# A nanobody against CutA, residue by residue

The target was the divalent-cation tolerance protein CutA from Pseudomonadota.

Target sequence: MGYFHLKSKPIVVLTTCANTGEADEIAITLVEKKLAACVNRVDGLMSTYKWNSKIQQEHEILLIIKTTNKNFEELKKTIQDRTSYALPEIIALPIYKGSAKYIKWLYESLEDGY

Starting nanobody, numbered sequentially along the chain: QVQLQESGGGLVQPGGSLRLSCAASGRTFDILAMGWFRQAPGKGREFVASIKWSGSYTDYTDSVKGRFTISRDNAKNTMYLQMNNLKPEDTATYYCARNEGGRLLRDGSSYGHWGQGTQVTVSS

Co-folded model of the target and the binder:
């Protein structure tokens, strides 16, 4: 019997940014602080939402962040302190399955104990 | 019942300094950010600076970076704009605004409440 994932589970965090400069600064900071193993930047996002009774459509940048639930609160604060958005989207999804070698690499990149 | 009151405007020579204040009253627990905008005669209102009401985020339009500093005192529900090395092109009515949920802090439409404005005139 082995303790795999004790108090730590892999997650993907999704967040959006107003521009590439902001997105790149956040991505670099999260990796440097070992709050993310990897951050994918995805351009070409068009967001639609309602504000002040008006439909808004805006270009955004998506970040797909691979990390663990242990890091979520500090990761969230780091994004909140650097995003130009008043109320940034920061949502976490569990990684239901991943290849064993990739998940091992994720934990090792974060210096996260199993 | 939400009110914003600017103060500190005036007439100053080029190179001079002014400090603007914006006191928020009424319902203040829902403030997410506050900002300064300015409007010169015959021109549209433009973003100057913003500050989130928690954490450390500040932002400035390029033309004021290094000269203007935005700050806050949450205990007094007051935002400040320290304006140094003022130039004639800084002449405008300065408005404070508060954000309670609008997404883009540079966009005036994201701010739900506005002050009456204070005049800053930089004469040359």
């Amino acid at each position: 019997m082995g303790y795999f994932h004790l108090k730590s589970k892999p997650i993907v965090v999704l967040t959006t940014c107003a521009n590439t400069g902001e997105a790149d600064e956040i991505a670099i900071t999260l990796v440097e602080k070992k709050l993310a193993a990897c951050v994918n930047r995805v351009d070409g996002l068009m967001s639609t939402y309602k504000w002040n009774s008006k439909i808004q459509q805006e270009h955004e940048i998506l970040l797909i962040i691979k990390t663990t639930n242990k890091n979520f609160e500090e990761l969230k604060k780091t994004i909140q302190d650097r995003t130009s958005y008043a109320l940034p989207e920061i949502i976490a999804l569990p990684i239901y399955k991943g290849s064993a070698k990739y998940i091992k690499w994720l934990y090792e990149s974060l210096e996260d104990g199993y | 019942q939400v009110q914003l009151q600017e103060s500190g405007g005036g007439l100053v020579q080029p190179g001079g300094s002014l400090r603007l204040s914006c006191a928020a009253s009424g319902r203040t627990f829902d403030i997410l950010a506050m900002g300064w905008f300015r409007q010169a005669p015959g021109k549209g209102r433009e973003f100057v600076a913003s500050i989130k009401w928690s954490g450390s985020y500040t932002d400035y339009t390029d033309s004021v970076k290094g000269r203007f500093t935005i700050s806050r005192d949450n205990a007094k529900n007051t935002m400040y704009l320290q304006m140094n090395n003022l130039k004639p092109e800084d002449t405008a009515t300065y408005y404070c605004a508060r954000n309670e949920g609008g997404r883009l802090l540079r966009d005036g439409s994201s701010y739900g409440h506005w002050g009456q404005g204070t005049q800053v005139t930089v004469s040359s």

All structures and changes in binding were predicted by computer, and none was measured in the lab.

## CDR3 and CDR2 around the target's Ala86 loop

The first mutant carried N99F, and per the model its binding moved downward relative to the starting design, which remained the running best. Asn99, in the binder's CDR3 loop, had only grazed target Ala86. With phenylalanine there, the nanobody could not be placed reliably on CutA. The large ring may have crowded CDR3, but so faint an original contact did not explain the loss.

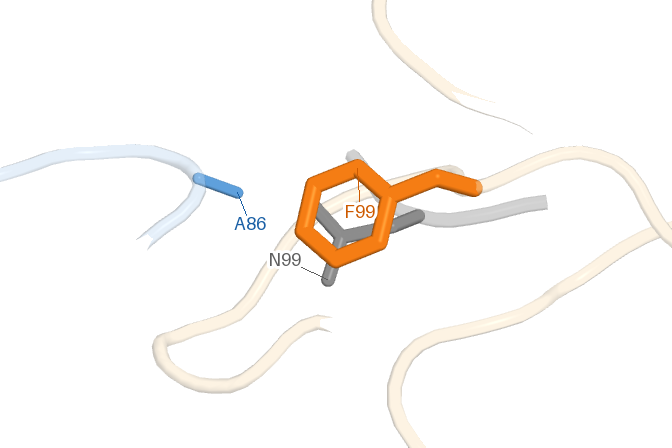
N99F beside target Ala86, with the old side chain in gray, the new one in orange and the target in blue. Only one of the repeated predictions is pictured each time, with dashes for its possible hydrogen bonds; some don't hold up in repeat predictions, and the text doesn't count them.

R103K, set against the running best, was predicted to be about equivalent and was not kept. Arg103 in CDR3 lay against target Tyr49 and Tyr85, formed a salt bridge with Glu60 and hydrogen-bonded to Thr16, while its backbone bonded to that of target Ala86. Lysine preserved everything except the bond to Thr16. This suggested that a long, positively charged side chain mattered more than arginine's particular hydrogen-bonding pattern.

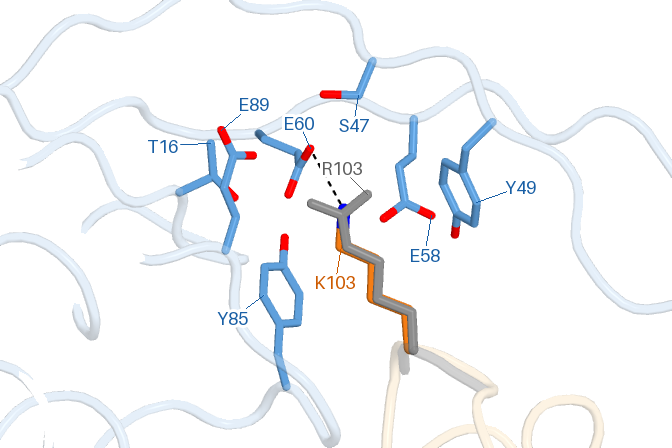
R103K among target residues including Thr16, Tyr49, Glu60 and Tyr85.

The sequence containing K52H was predicted to bind far more loosely than the running best. Lys52, in the binder's CDR2, had donated hydrogen bonds to the backbone of target Gln80, Thr83 and Tyr85, where a helix gives way to a loop. The mutant yielded no trustworthy complex. Histidine is shorter and mostly neutral, so it probably could not stand in for a flexible chain that places a compact positive charge among carbonyl oxygens.

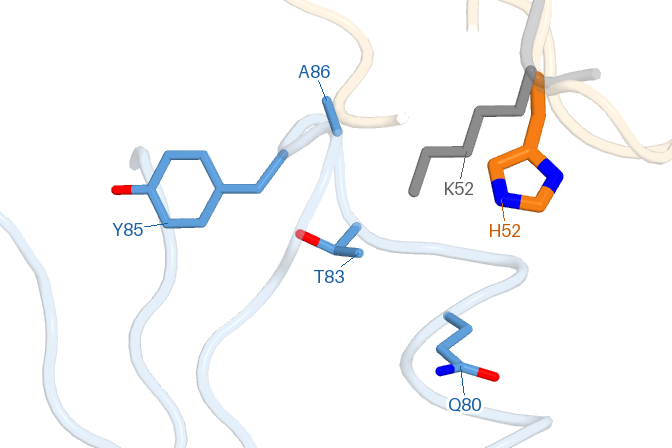
K52H laid onto the earlier design's pose, with target Gln80, Thr83, Tyr85 and Ala86.

After L105Y, modelled binding fell far below that of the running best. Leu105 in CDR3 had rested against target Ala86, a simple pairing of nonpolar groups. The position of the mutant on the target was uncertain, leaving no new contacts to inspect. One plausible reading was that tyrosine's longer, rigid side chain did not fit a space that suited leucine.

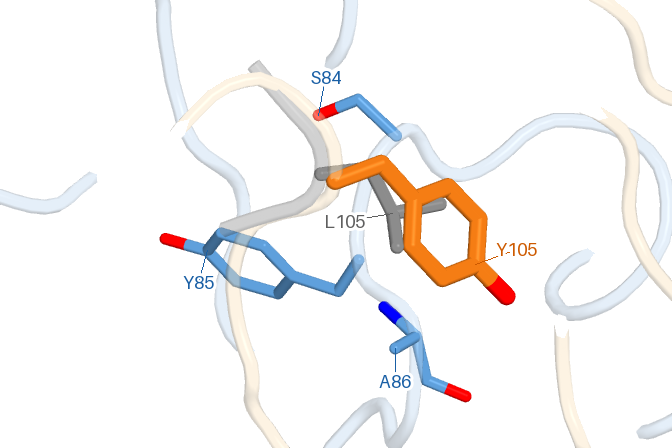
L105Y near target Ser84, Tyr85 and Ala86.

Y57E came out weaker than the running best in the prediction. Tyr57 in CDR2 had stretched across target Asp81, Arg82, Thr83 and Ser84, covering the turn from helix into loop. No dependable arrangement emerged with glutamate. Although an acid might be expected to pair with target Arg82, any such attraction apparently did not make up for the broad face of the ring.

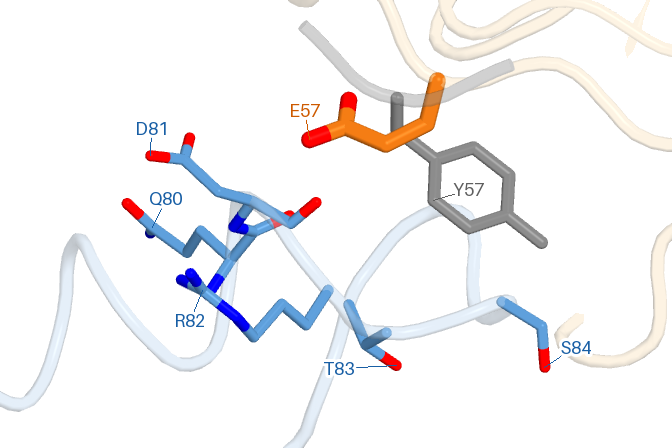
Y57E alongside the target stretch from Gln80 to Ser84.

The sequence containing Y57R bound more loosely than the running best, according to the model. Arginine put the opposite charge where the binder's tyrosine had covered target Asp81 through Ser84, and the complex was again poorly defined. Since both charges fared worse, the likely common cause was the loss of the aromatic ring's fit against this surface.

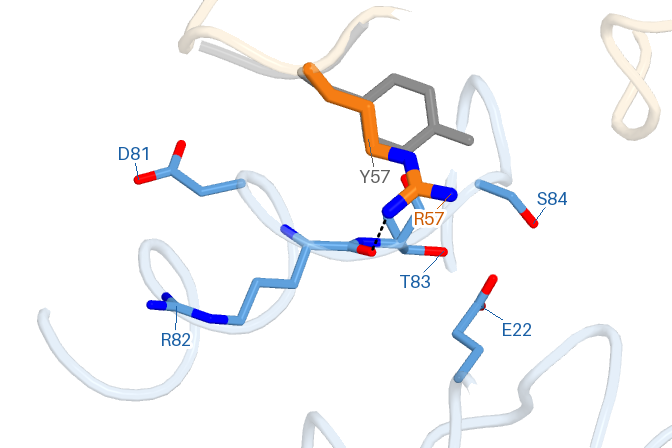
Y57R with target Glu22, Asp81, Arg82, Thr83 and Ser84.

Computed binding after G102P moved downward from the running best. Gly102 in CDR3 had made only glancing contact with target Trp51 and Ala86, and the mutant's contacts could not be established. The cause may have lain in the binder's backbone. Glycine permits angles that proline forbids, and a change here could have displaced the neighbouring Arg103.

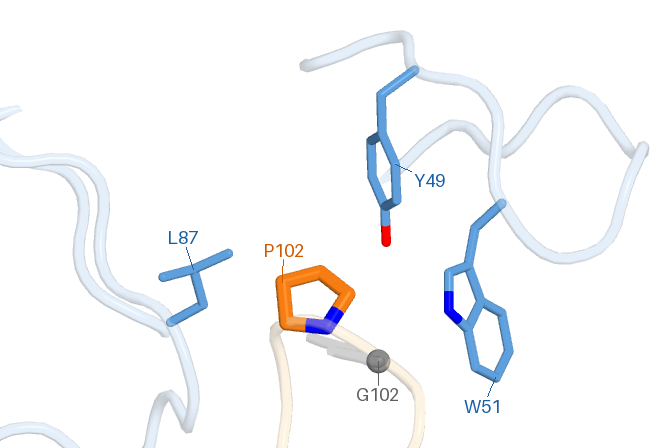
G102P near target Tyr49, Trp51 and Leu87.

## The target helix at Asp81 and the neighbouring surface

G55Y was predicted to be stronger than the running best and took its place. Gly55 in CDR2 had scarcely reached target Asp81. Tyrosine lay against Lys77, Gln80 and Asp81 on the target helix and hydrogen-bonded to Gln80. Even polar residues offer carbon stems on which a ring can rest, so the gain probably came from covering surface that glycine had left open. Subsequent mutants were built on this design.

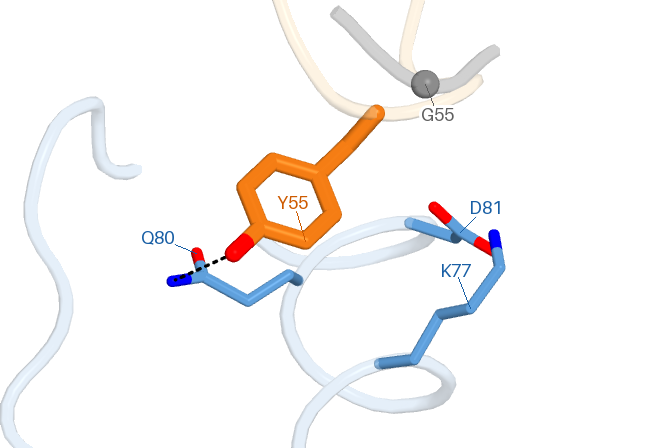
G55Y beside target Lys77, Gln80 and Asp81.

The sequence containing R103K, now alongside Tyr55, was predicted to bind about as tightly as the running best. Lysine again gave up the hydrogen bond to target Thr16 while retaining the Glu60 salt bridge, the contacts with Tyr49 and Tyr85, and the backbone bond to Ala86. The change in CDR2 had apparently not altered what this CDR3 position needed, and arginine stayed.

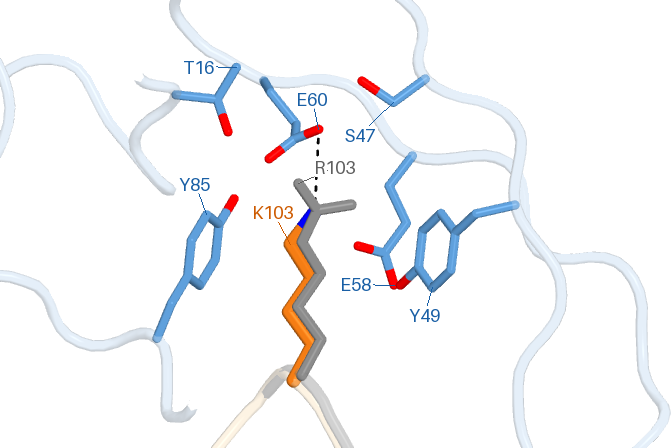
R103K with target Thr16, Ser47, Tyr49, Glu58, Glu60 and Tyr85.

Per the model, S56D moved binding neither appreciably up nor down from the running best, and it was not adopted. Ser56 in CDR2 hydrogen-bonded to target Asp81 through its backbone, and aspartate did the same. The substitution also brought a negative charge close to that of Asp81, with no evident net cost. A bond made by the main chain can survive a change of side chain, which may have accounted for the tolerance.

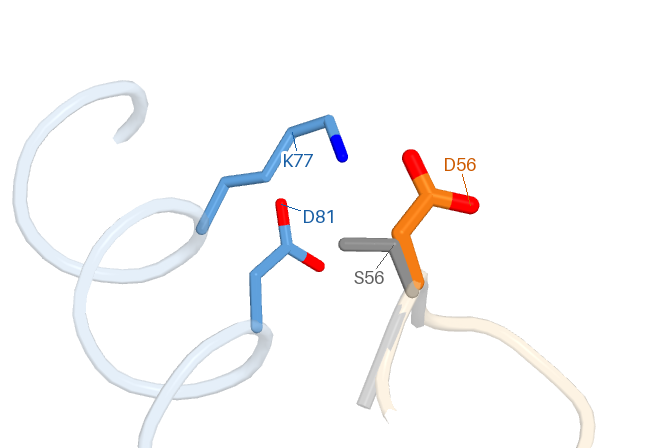
S56D near target Lys77 and Asp81.

Compared with the running best, L105D was computed to be far weaker. It replaced the binder leucine that touched target Ala86 with a short, charged side chain, and no convincing complex resulted. A carboxylate is costly to remove from water, and alanine's methyl group offers it no compensation. Taken with L105Y, this suggested that the position needed both nonpolar character and moderate size.

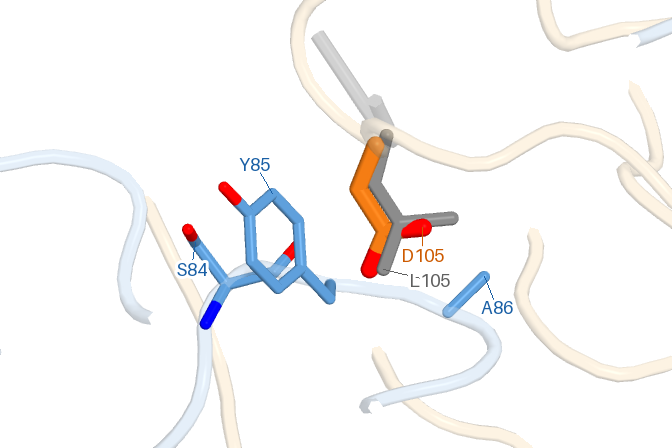
L105D beside target Ser84, Tyr85 and Ala86.

The sequence containing Y55K was modelled as binding much more loosely than the running best. The substitution removed the binder ring that had met target Lys77, Gln80 and Asp81, along with its hydrogen bond to Gln80, and the mutant's placement was unresolved. Lysine offers no flat packing surface, and repulsion from target Lys77 may have added to the loss despite the nearby Asp81.

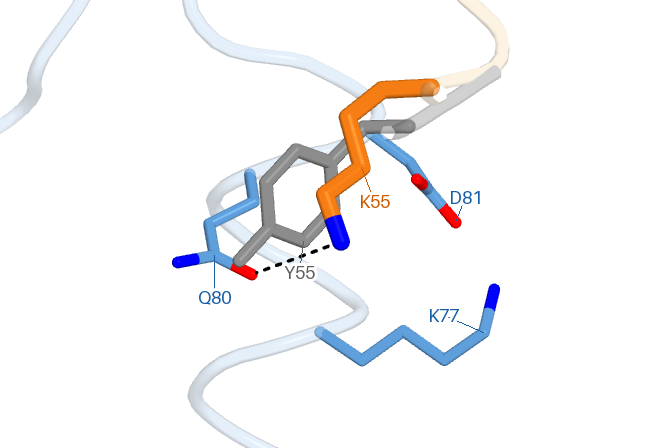
Y55K with target helix residues Lys77, Gln80 and Asp81.

With K52R, predicted binding dropped steeply from the running best. In that design, binder Lys52 touched target Thr83 as well as bonding to the backbone of Gln80, Thr83 and Tyr85. Arginine kept the positive charge but gave no reliable binding geometry. Charge alone therefore seemed insufficient, perhaps because the wide, flat guanidinium group could not sit where lysine's small tip had.

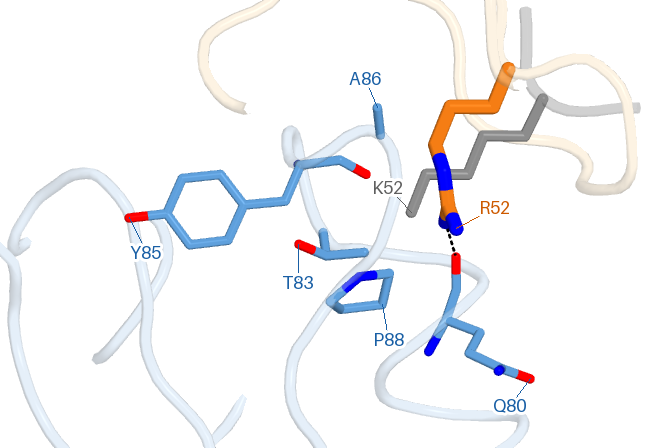
K52R among target Gln80, Thr83, Tyr85, Ala86 and Pro88.

Y57S was far weaker than the running best in the model. Where the binder's tyrosine had spanned target Asp81 through Ser84, serine reached only Asp81. The damage also spread along CDR2: binder Tyr55 lost its packing against target Lys77 and Asp81, and binder Ser56 lost its backbone bond to Asp81. The ring at position 57 thus appeared both to cover the target and to hold its neighbours against the helix.

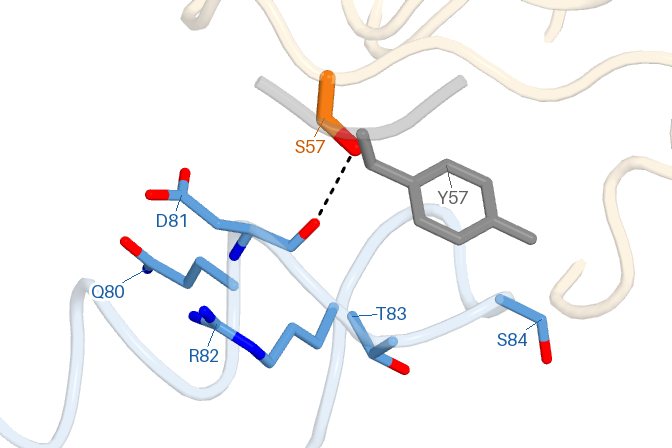
Y57S alongside target Gln80, Asp81, Arg82, Thr83 and Ser84.

The sequence containing K52L was predicted to hold the target far more loosely than the running best did. Leucine's side chain cannot donate the hydrogen bonds that binder Lys52 made to the backbone of target Gln80, Thr83 and Tyr85, and the model found no secure fit. As with histidine and arginine, the likely problem was the absence of a small charged donor at the proper distance.

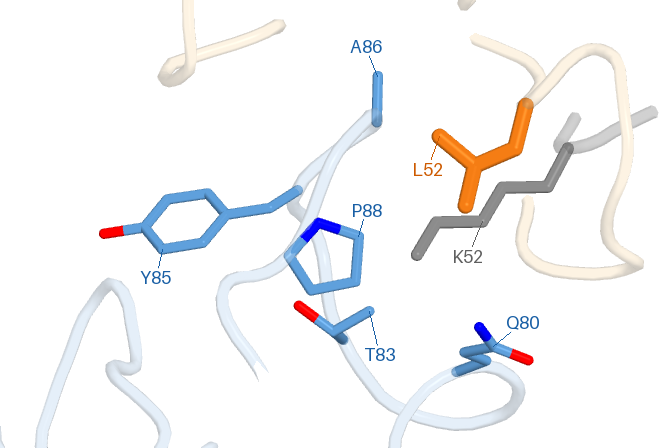
K52L with target Gln80, Thr83, Tyr85, Ala86 and Pro88.

## The two flanks: the Glu58 strand and the helix

After L104H, modelled binding moved upward, and this mutant became the running best, carrying both Tyr55 and His104 forward. Leu104 in CDR3 had leaned on target Tyr85. Histidine kept that contact and also reached target Glu58 on a strand, packing against it and forming a hydrogen bond. The gain plausibly came from a polar ring that could serve an aromatic neighbour and an acidic one at once.

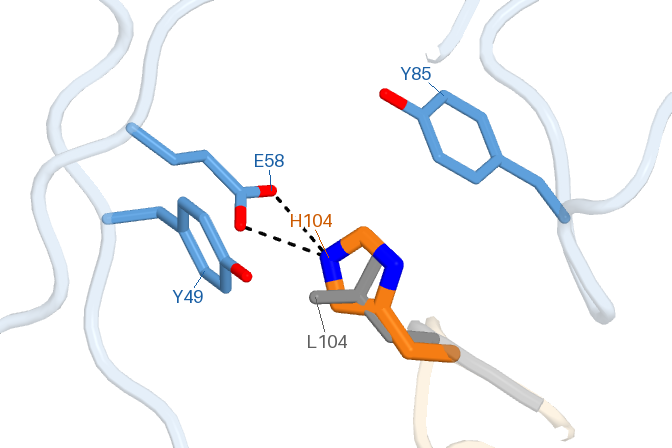
L104H near target Tyr49, Glu58 and Tyr85.

Y55P, against the new running best, was predicted to be far weaker. Binder Tyr55 had still rested on target Lys77, Gln80 and Asp81 in that design, although its hydrogen bond to Gln80 was no longer present. The proline mutant could not be positioned with confidence. Proline probably forfeited the ring's reach along the helix, and it may also have strained a loop that originally held glycine here.

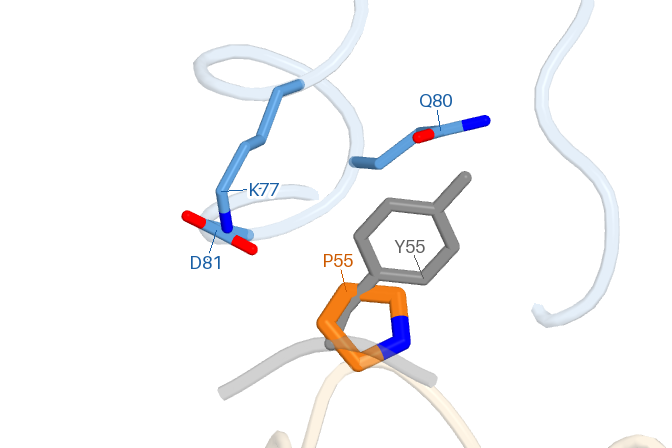
Y55P beside target Lys77, Gln80 and Asp81.

The sequence containing K52R, this time with His104 present, was computed to bind far more loosely than the running best. Here the new contacts could be read. Arginine bonded to the backbone of target Gln80 and Tyr85, exchanged the Thr83 backbone for that of Ala86, and added a further bond to Gln80. Meanwhile, binder Tyr55 lost its packing against target Lys77 and Asp81, and binder Tyr57 lost its own against Asp81. Accommodating the larger side chain seemed to lift CDR2 away from the helix, a cost that local hydrogen bonds did not repay.

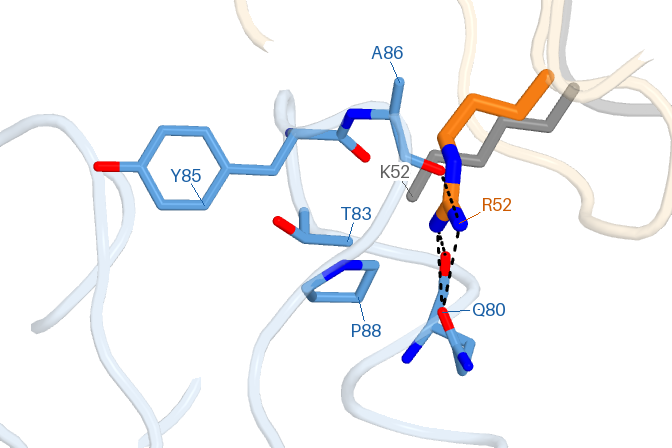
K52R near target Gln80, Thr83, Tyr85, Ala86 and Pro88.

Per the model, R103K next to His104 left binding about level with the running best, so arginine was retained. In this background, binder Arg103 formed salt bridges with target Glu58 and Glu60 and no longer bonded to Thr16. Lysine kept those bridges, the contact with Tyr85 and the backbone bond to Ala86, losing only the contact with Tyr49. The two basic residues thus appeared interchangeable at binder position 103, in sharp contrast to position 52.

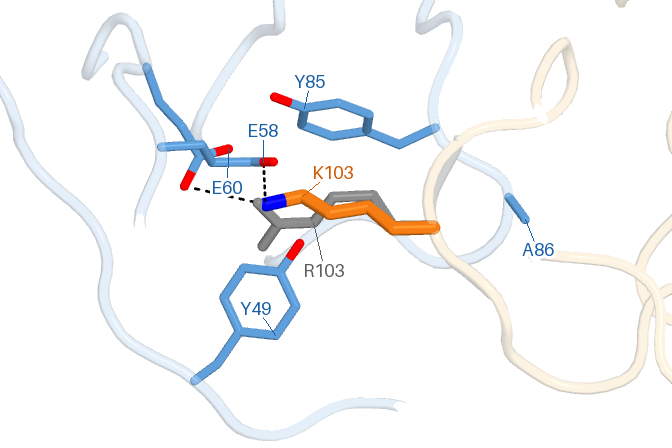
R103K among target Tyr49, Glu58, Glu60, Tyr85 and Ala86.

## The interface as a whole

The best design overall combined G55Y and L104H. It was predicted to bind far better than the starting nanobody, with moderate confidence in the modelled interface.

Final sequence: QVQLQESGGGLVQPGGSLRLSCAASGRTFDILAMGWFRQAPGKGREFVASIKWSYSYTDYTDSVKGRFTISRDNAKNTMYLQMNNLKPEDTATYYCARNEGGRHLRDGSSYGHWGQGTQVTVSS

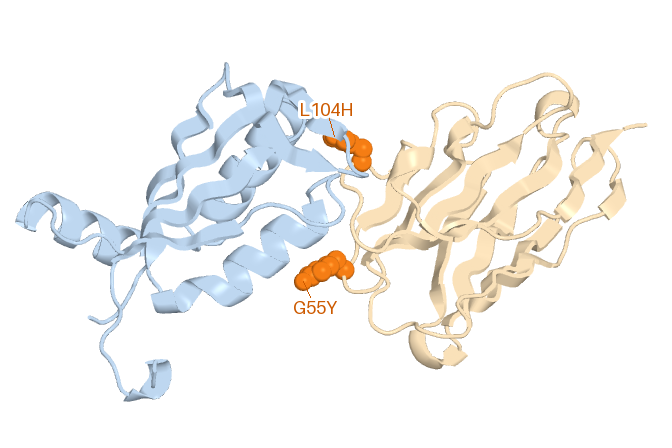
The whole final complex, with CutA in pale blue, the nanobody in pale orange and the side chains introduced by G55Y and L104H as orange spheres.

The predictions favored a binder that held the target's Thr83 to Ala86 loop and extended onto the helix and strand beside it. In CDR2, this meant lysine at position 52 to bond with the target backbone, and tyrosines at 55 and 57 to cover the helix and its exit into the loop. Binder position 56 contributed through its main chain and accepted either serine or aspartate.

In CDR3, the predictions favored a long positive side chain at 103, either arginine or lysine, facing target Glu58 and Glu60. Histidine was preferred to leucine at 104, where it met both target Tyr85 and Glu58, and nonpolar leucine suited position 105 against target Ala86.

The substitutions to avoid, by the same predictions, were histidine, arginine or leucine at binder position 52, lysine or proline at 55, and charged or small replacements for the ring at 57. Tyrosine and aspartate were both strongly disfavored at 105. Phenylalanine at 99 and proline at 102 also lowered predicted binding, so even a position that hardly met the target was not necessarily free to change.